Nanobody substitutions at a mixed polar and hydrophobic site on an IS110-like transposase domain

A surface that intersperses aliphatic and aromatic side chains with amides and charges sets a binder two tasks: to cover the nonpolar groups, and to leave each polar group with either water or a new partner. The site considered here is such a surface, spread over the helices, strands and loops of a transposase IS110-like N-terminal domain-containing protein from Pseudomonadota.

Target sequence: MIDITNNSKNLTLVAIDIAKKSHDALIQFANGHSVQMKIENSLQGYQRLWVECCKHPSVVRIGFEPTADYHRNVAYWFQQQGAQCHLVSSLSCARAREMLYQTWDKNDRKDTSVIMYLLNQGISRPFFDPLVHQTGLPRLC

Starting nanobody (VHH) sequence: EVQLVESGGGLVQAGESLRLSCAASGSILGAFLLGWYRQPPGKQREGVAAILLDGSIKYAESVKGRFAISKANAKNTVYLQMNSLRPEDTAVYYCKVIKGGRTYWGQGTQVTVSS

All structures and outcomes are computed predictions, and none has been confirmed by experiment. Numbering is sequential along each chain and follows no antibody scheme. Each variant is made from the running best and compared with it, beginning with the starting nanobody.

1. Substituting L to Q at position 53, in CDR2, makes the nanobody far less likely to bind, by the model. The leucine rests against target L26 and M116, whereas the variant cannot be placed reliably. In this setting, an amide may be a poor replacement for a hydrocarbon between nonpolar neighbours. The starting design is retained.

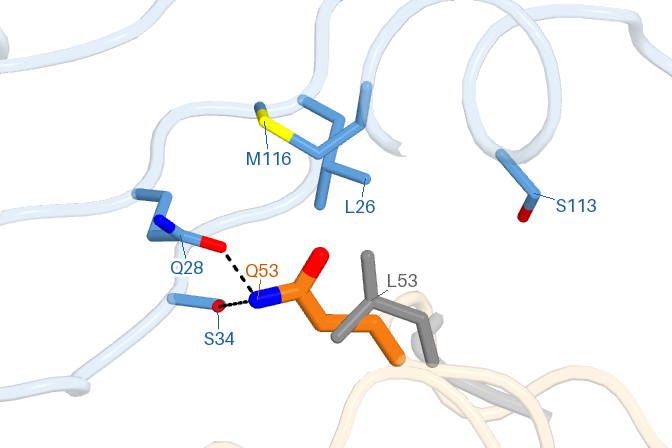
L to Q at binder position 53, with the old side chain in gray, the new one in orange, and target residues including L26, Q28, S34 and M116 in blue. Throughout, dashed lines are the polar contacts of just the one model drawn; the discussion ignores those that don't recur across predictions.

2. The variant combining L to N at position 29 (CDR1) with G to Y at position 101 (CDR3) is predicted to be much less likely to bind, and is dropped. Beforehand, binder L29 lies against target G32, and the backbone of binder G101 hydrogen-bonds to target Q121. No dependable complex emerges afterwards. Lost nonpolar contact or a crowded CDR3 could each be responsible.

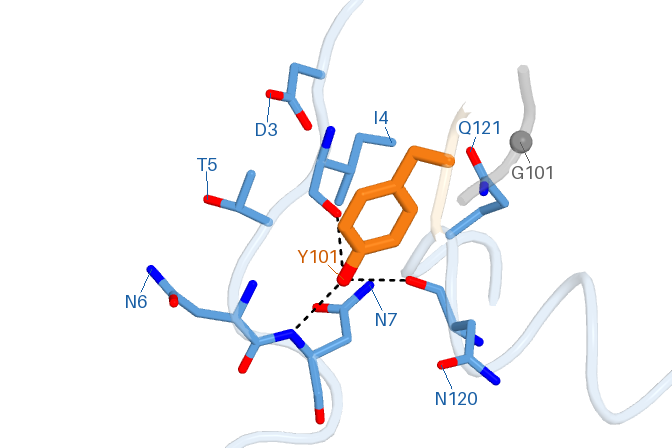
G to Y at binder position 101, with target D3 to N7, N120 and Q121.

3. With G to S at position 30 (CDR1) and T to D at position 103 (CDR3), modelled binding becomes far less likely. Binder G30 only grazes target Q28 and G32, as binder T103 does target M99, and the variant's placement is uncertain. Such light contacts do not explain so large a loss. The running best is unchanged.

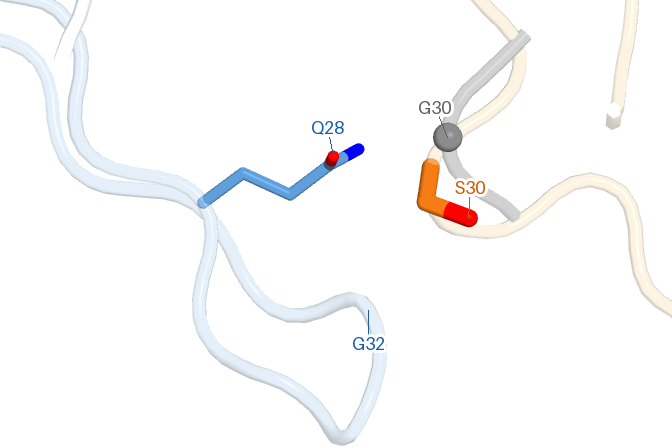
G to S at binder position 30, with target Q28 and G32.

4. On its own, T to D at position 103 leaves the nanobody less likely to bind, by the model, and is not kept. The faint contact with target M99 disappears, and the aspartate finds no steady partner. The backbone of binder G30 gains a hydrogen bond to target Q28, but binder K58 loses its salt bridge and packing with target D108, and binder I98 leaves target L100. The loss is milder than in variant 3, suggesting that the serine there carries its own cost.

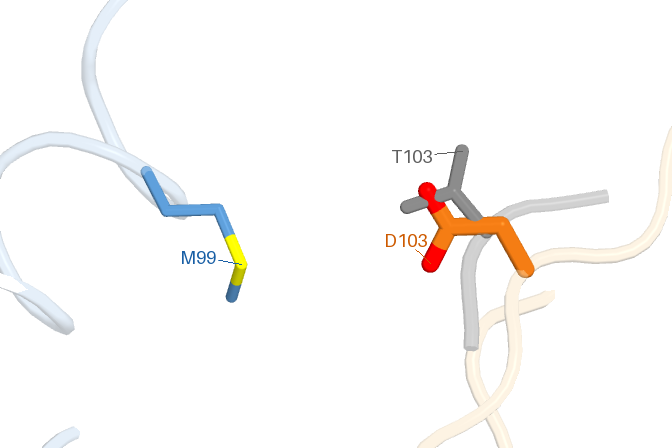
T to D at binder position 103, with target M99.

5. Pairing K to N at position 58 (CDR2) with G to L at position 100 (CDR3) makes predicted binding much less likely. Binder K58 lies along target W104 and forms a salt bridge with D108, while binder G100 brushes target Q121. The variant has no trustworthy placement and is discarded. Asparagine lacks lysine's reach and charge, a plausible cause, although the leucine may contribute as much.

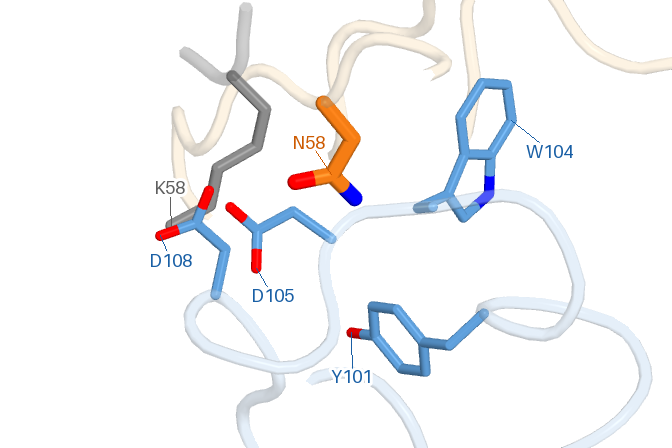
K to N at binder position 58, with target Y101, W104, D105 and D108.

6. A variant with F to L at position 32 (CDR1) and T to D at position 103 is more likely to bind, by the model, and becomes the running best. Binder L32 keeps the phenylalanine's contacts with target M116 and Y117 but not N120, and binder D103 lightly meets target Q121. The backbone of binder G30 gains hydrogen bonds to target Q28 and the target G32 backbone, and binder L53 trades target M116 for Q28. Binder Y37 and I98 lose their packing against target T103 and L100, respectively. Since the aspartate alone is unfavourable, the gain points to the leucine, whose smaller size may let CDR1 and CDR2 settle toward the target's strands.

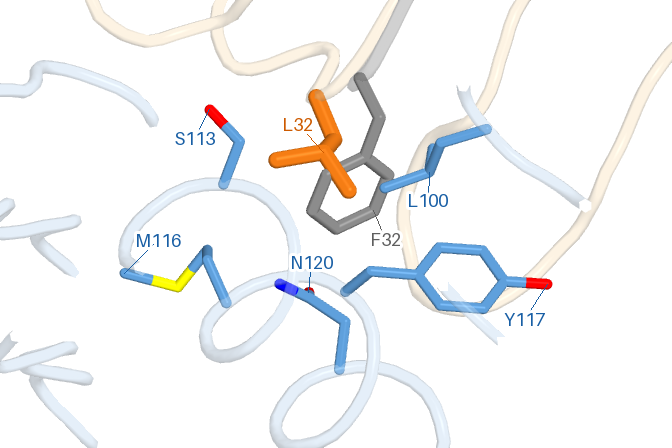
F to L at binder position 32, with target S113, M116, Y117 and N120.

7. Together, G to S at position 30 and L to H at position 32 give a variant that the model finds far less likely to bind. In the running best, binder G30 makes backbone hydrogen bonds to target Q28 and G32, and binder L32 covers target M116 and Y117. The variant cannot be positioned with confidence. A polar imidazole may suit that patch poorly, or serine may distort the loop. Neither is carried forward.

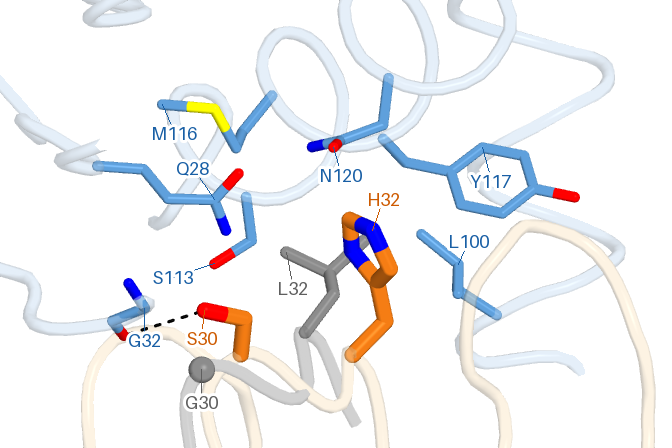
L to H at binder position 32 and G to S at position 30, with target Q28, G32, M116 and Y117.

8. The single substitution G to L at position 100 sharply lowers the predicted likelihood of binding and is set aside. Either residue only skims target N120. Elsewhere, binder L33 gains contact with target L100, and the backbone of binder L53 loses a hydrogen bond to target S34. Because the added bulk finds little to cover, it may simply restrict a loop that relies on glycine's flexibility, which would also fit variant 5.

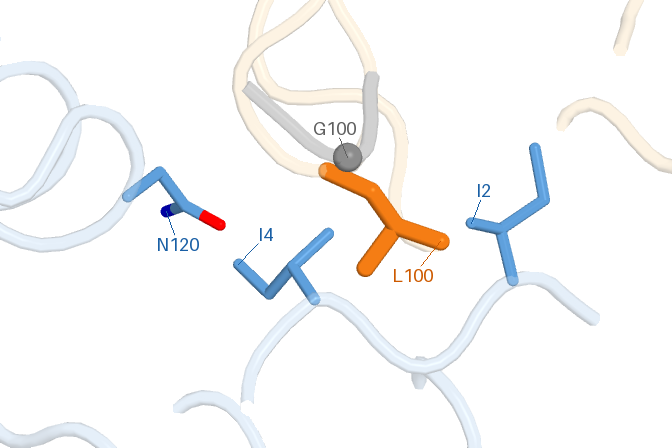
G to L at binder position 100, with target I2, I4 and N120.

9. After L to V at position 33, in CDR1, the nanobody is far less likely to bind, by the model. Both side chains make only marginal contact with target L100, so the contacts do not explain the result. The shorter, β-branched valine might alter how the loop is supported. Leucine stays.

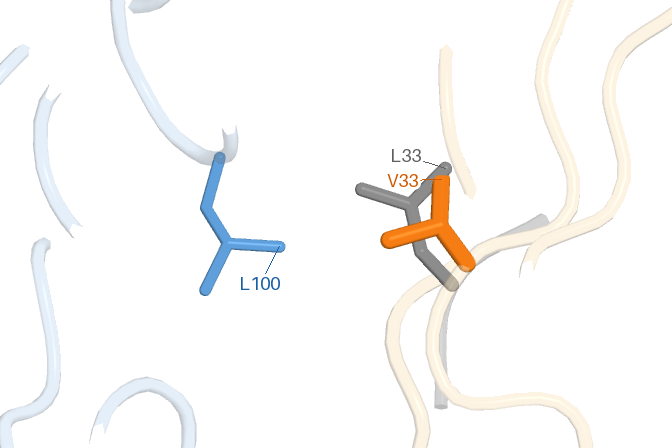
L to V at binder position 33, with target L100.

10. Combining L to F at position 32 with I to L at position 57 (CDR2) makes binding much less likely in the prediction, and the running best stands. The phenylalanine contacts target M116 and Y117 as the leucine does, and neither residue at binder position 57 engages the target steadily. However, the backbone hydrogen bond from binder G101 to target Q121 is lost. The larger ring may shift the fit, in line with variant 6, but the two substitutions are not separated here.

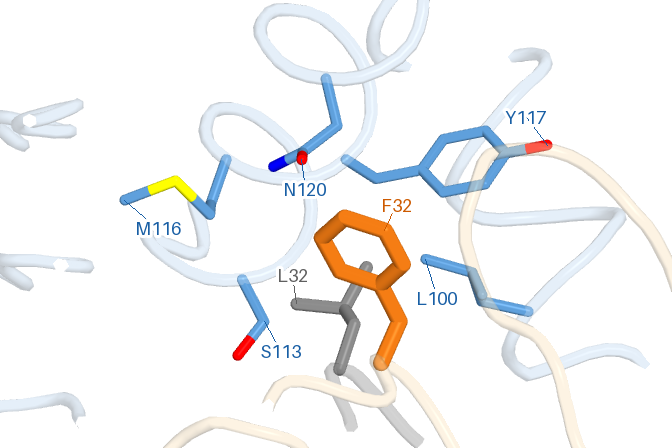
L to F at binder position 32, with target S113, M116, Y117 and N120.

11. For L to T at position 53, the model rates binding as far less likely, and the substitution is dropped. The leucine spans target L26, Q28 and S34, with a backbone hydrogen bond to S34. Threonine retains only the contact with target L26, probably because it is too short to reach across the strand surface.

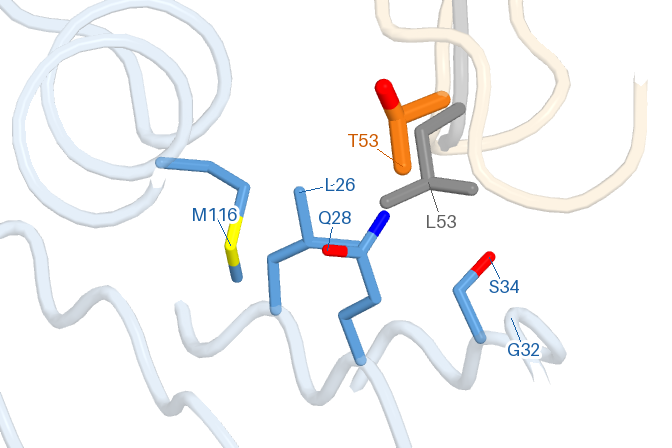
L to T at binder position 53, with target L26, Q28 and S34.

12. The variant carrying D to V at position 54 (CDR2) and G to E at position 101 is much less likely to bind, by the model, and is not kept. Before the change, binder D54 sits against target L26 and the binder G101 backbone bonds to target Q121. Afterwards the arrangement is unresolved. As in variant 2, a side chain at position 101 may disturb CDR3, though the valine could also be responsible.

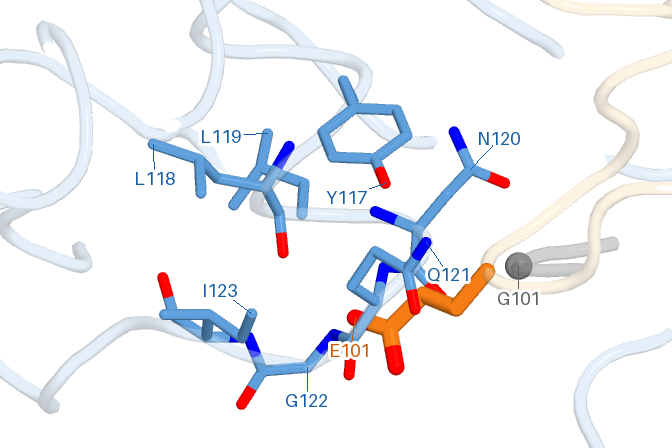
G to E at binder position 101, with the variant laid onto the earlier design's pose beside target Y117 to I123.

13. Introducing L to F at position 33 alongside D to L at position 54 leaves predicted binding far less likely. The original residues lie at the edge of target L100 and against target L26, respectively, and the variant yields no reliable contacts to compare. The ring may crowd CDR1, or leucine may be unsuited to the charged surroundings of target K110. Both are discarded.

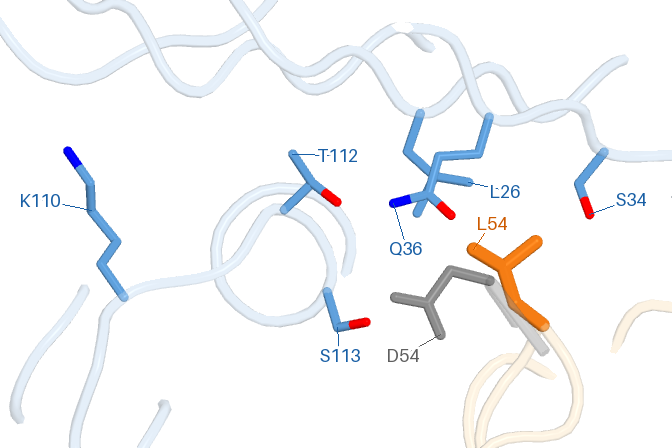
D to L at binder position 54, with target L26, S34, Q36 and K110.

14. With A to M at position 50, in CDR2, the nanobody is more likely to bind, by the model. Alanine reaches only target W104, whereas methionine also meets target Y101; its long, flexible side chain plausibly moulds to both aromatic rings. The backbone of binder G47 gains a hydrogen bond to target T103, and target K110 gains packing from binder L52 and a salt bridge from binder D54. A salt bridge between binder K58 and target D105 is lost. This variant becomes the running best.

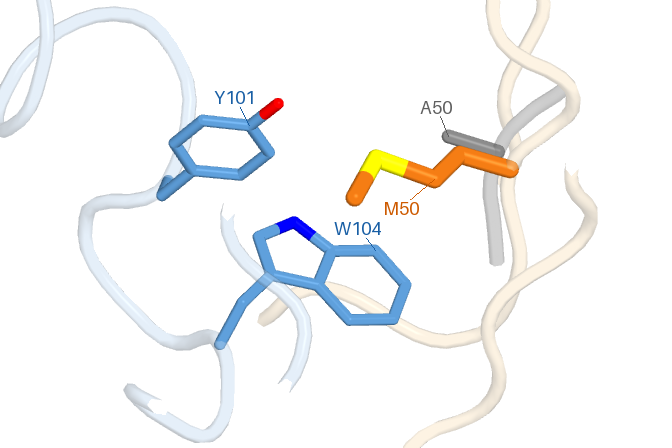
A to M at binder position 50, with target Y101 and W104.

15. Made alone, G to S at position 30 renders binding less likely in the model, so glycine is retained. Serine preserves the backbone hydrogen bond to target Q28, but the bond between the binder and target backbones at target G32 gives way to simple packing. Glycine probably allows the geometry that this bond needs, a preference consistent with variants 3 and 7.

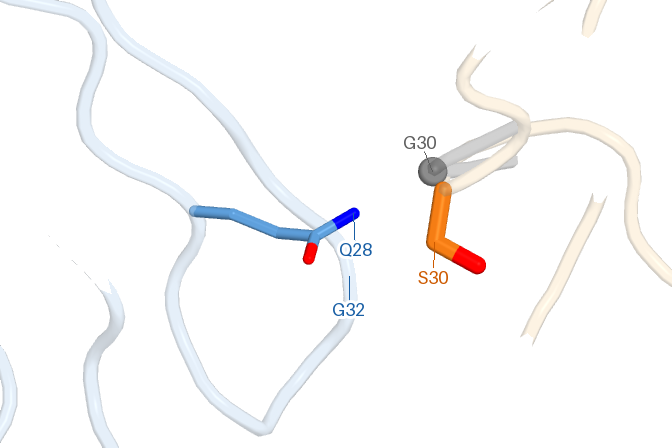
G to S at binder position 30, with target Q28 and G32.

16. The substitution D to S at position 54 leaves the nanobody about as likely to bind as before, by the model. Aspartate contacts target Q36 and forms a salt bridge with target K110, while serine lies against target L26 instead. Binder L52 also leaves target K110, and binder K58 exchanges packing against target D108 for a salt bridge with it. The new ion pair may offset the lost one. The running best keeps aspartate.

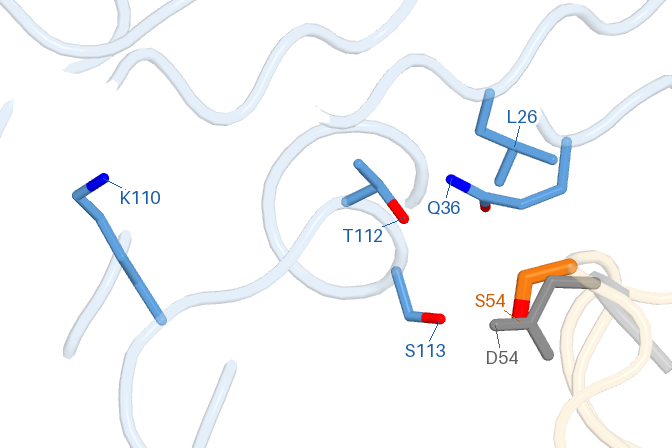
D to S at binder position 54, with target L26, Q36 and K110.

17. Changing L to F at position 53 gives a variant predicted to be far less likely to bind, and it is dropped. Leucine fits against target L26, Q28 and S34 with its backbone bonded to S34, but the phenylalanine variant has no well-defined placement. A broad, rigid ring may hold CDR2 away from the strands.

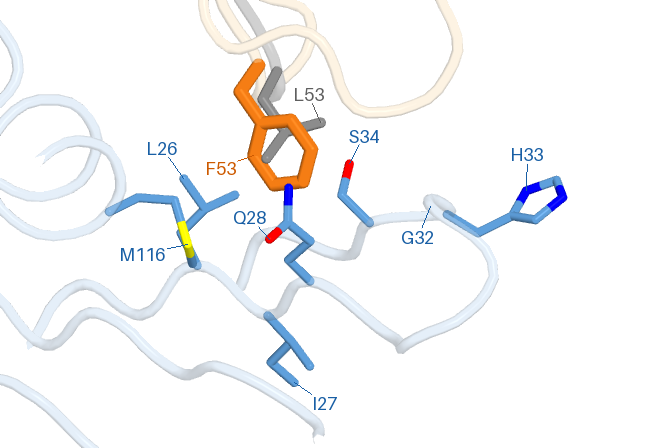
L to F at binder position 53, with target L26, Q28, S34 and M116.

18. On the present running best, L to Q at position 53 makes the nanobody more likely to bind, by the model, and is carried forward. Glutamine preserves the leucine's packing against target L26 and S34 while hydrogen-bonding to target Q28 and S34. Binder D103 gains a hydrogen bond to target Y117, and binder G30 loses its bond to target Q28. The contrast with variant 1 probably reflects the surroundings: there the leucine faces nonpolar target L26 and M116, whereas here its neighbours include polar groups that can pair with an amide.

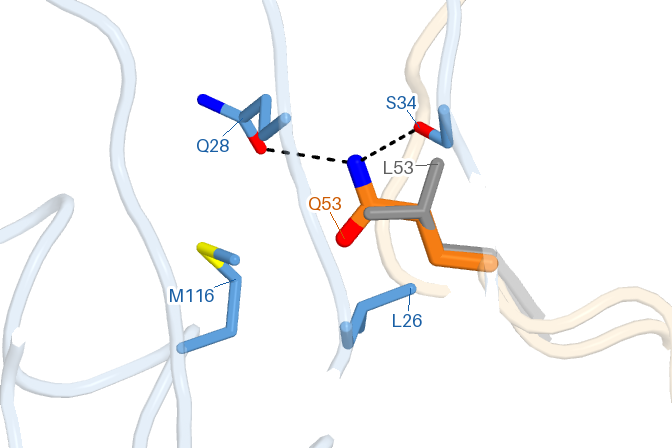
L to Q at binder position 53, with target L26, Q28, S34 and M116.

Variant 18 is the best design overall and is far more likely to bind than the starting nanobody, by the model. It carries F to L at position 32, A to M at position 50, L to Q at position 53 and T to D at position 103, and its interface is predicted with confidence.

Final sequence: EVQLVESGGGLVQAGESLRLSCAASGSILGALLLGWYRQPPGKQREGVAMILQDGSIKYAESVKGRFAISKANAKNTVYLQMNSLRPEDTAVYYCKVIKGGRDYWGQGTQVTVSS

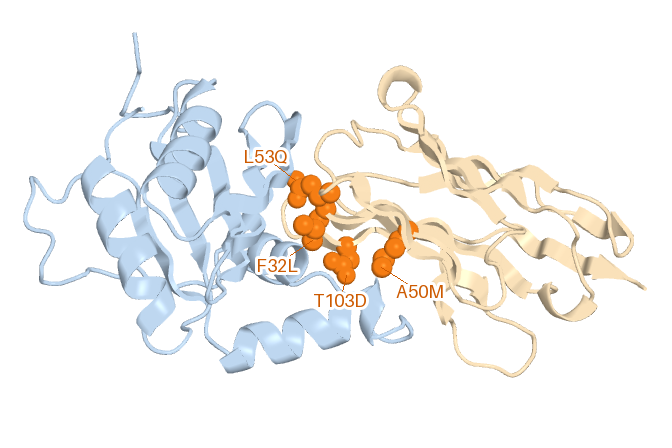
The whole final complex, with the target in pale blue, the binder in pale orange and the side chains that differ from the start as orange spheres.

Against this target, the predictions favour nonpolar side chains sized to their patches: leucine at binder position 32 against target S113, M116 and Y117, and methionine at binder position 50 against target Y101 and W104. At binder position 53 they favour a side chain of about leucine's reach, with glutamine preferred only once the other substitutions are present and it can bond to target Q28 and S34. Glycine suits binder positions 30 and 100, and probably 101, whose backbone bonds to target Q121 but which is never changed alone. Binder K58 supports the interface at target W104 and D108, and position 54 accepts aspartate or serine. Binder D103 bonds to target Y117 in the final design, although it is unfavourable as a lone change. The predictions argue against threonine or phenylalanine at binder position 53, valine at 33, side chains in place of those glycines and, less certainly, aromatic rings at 32.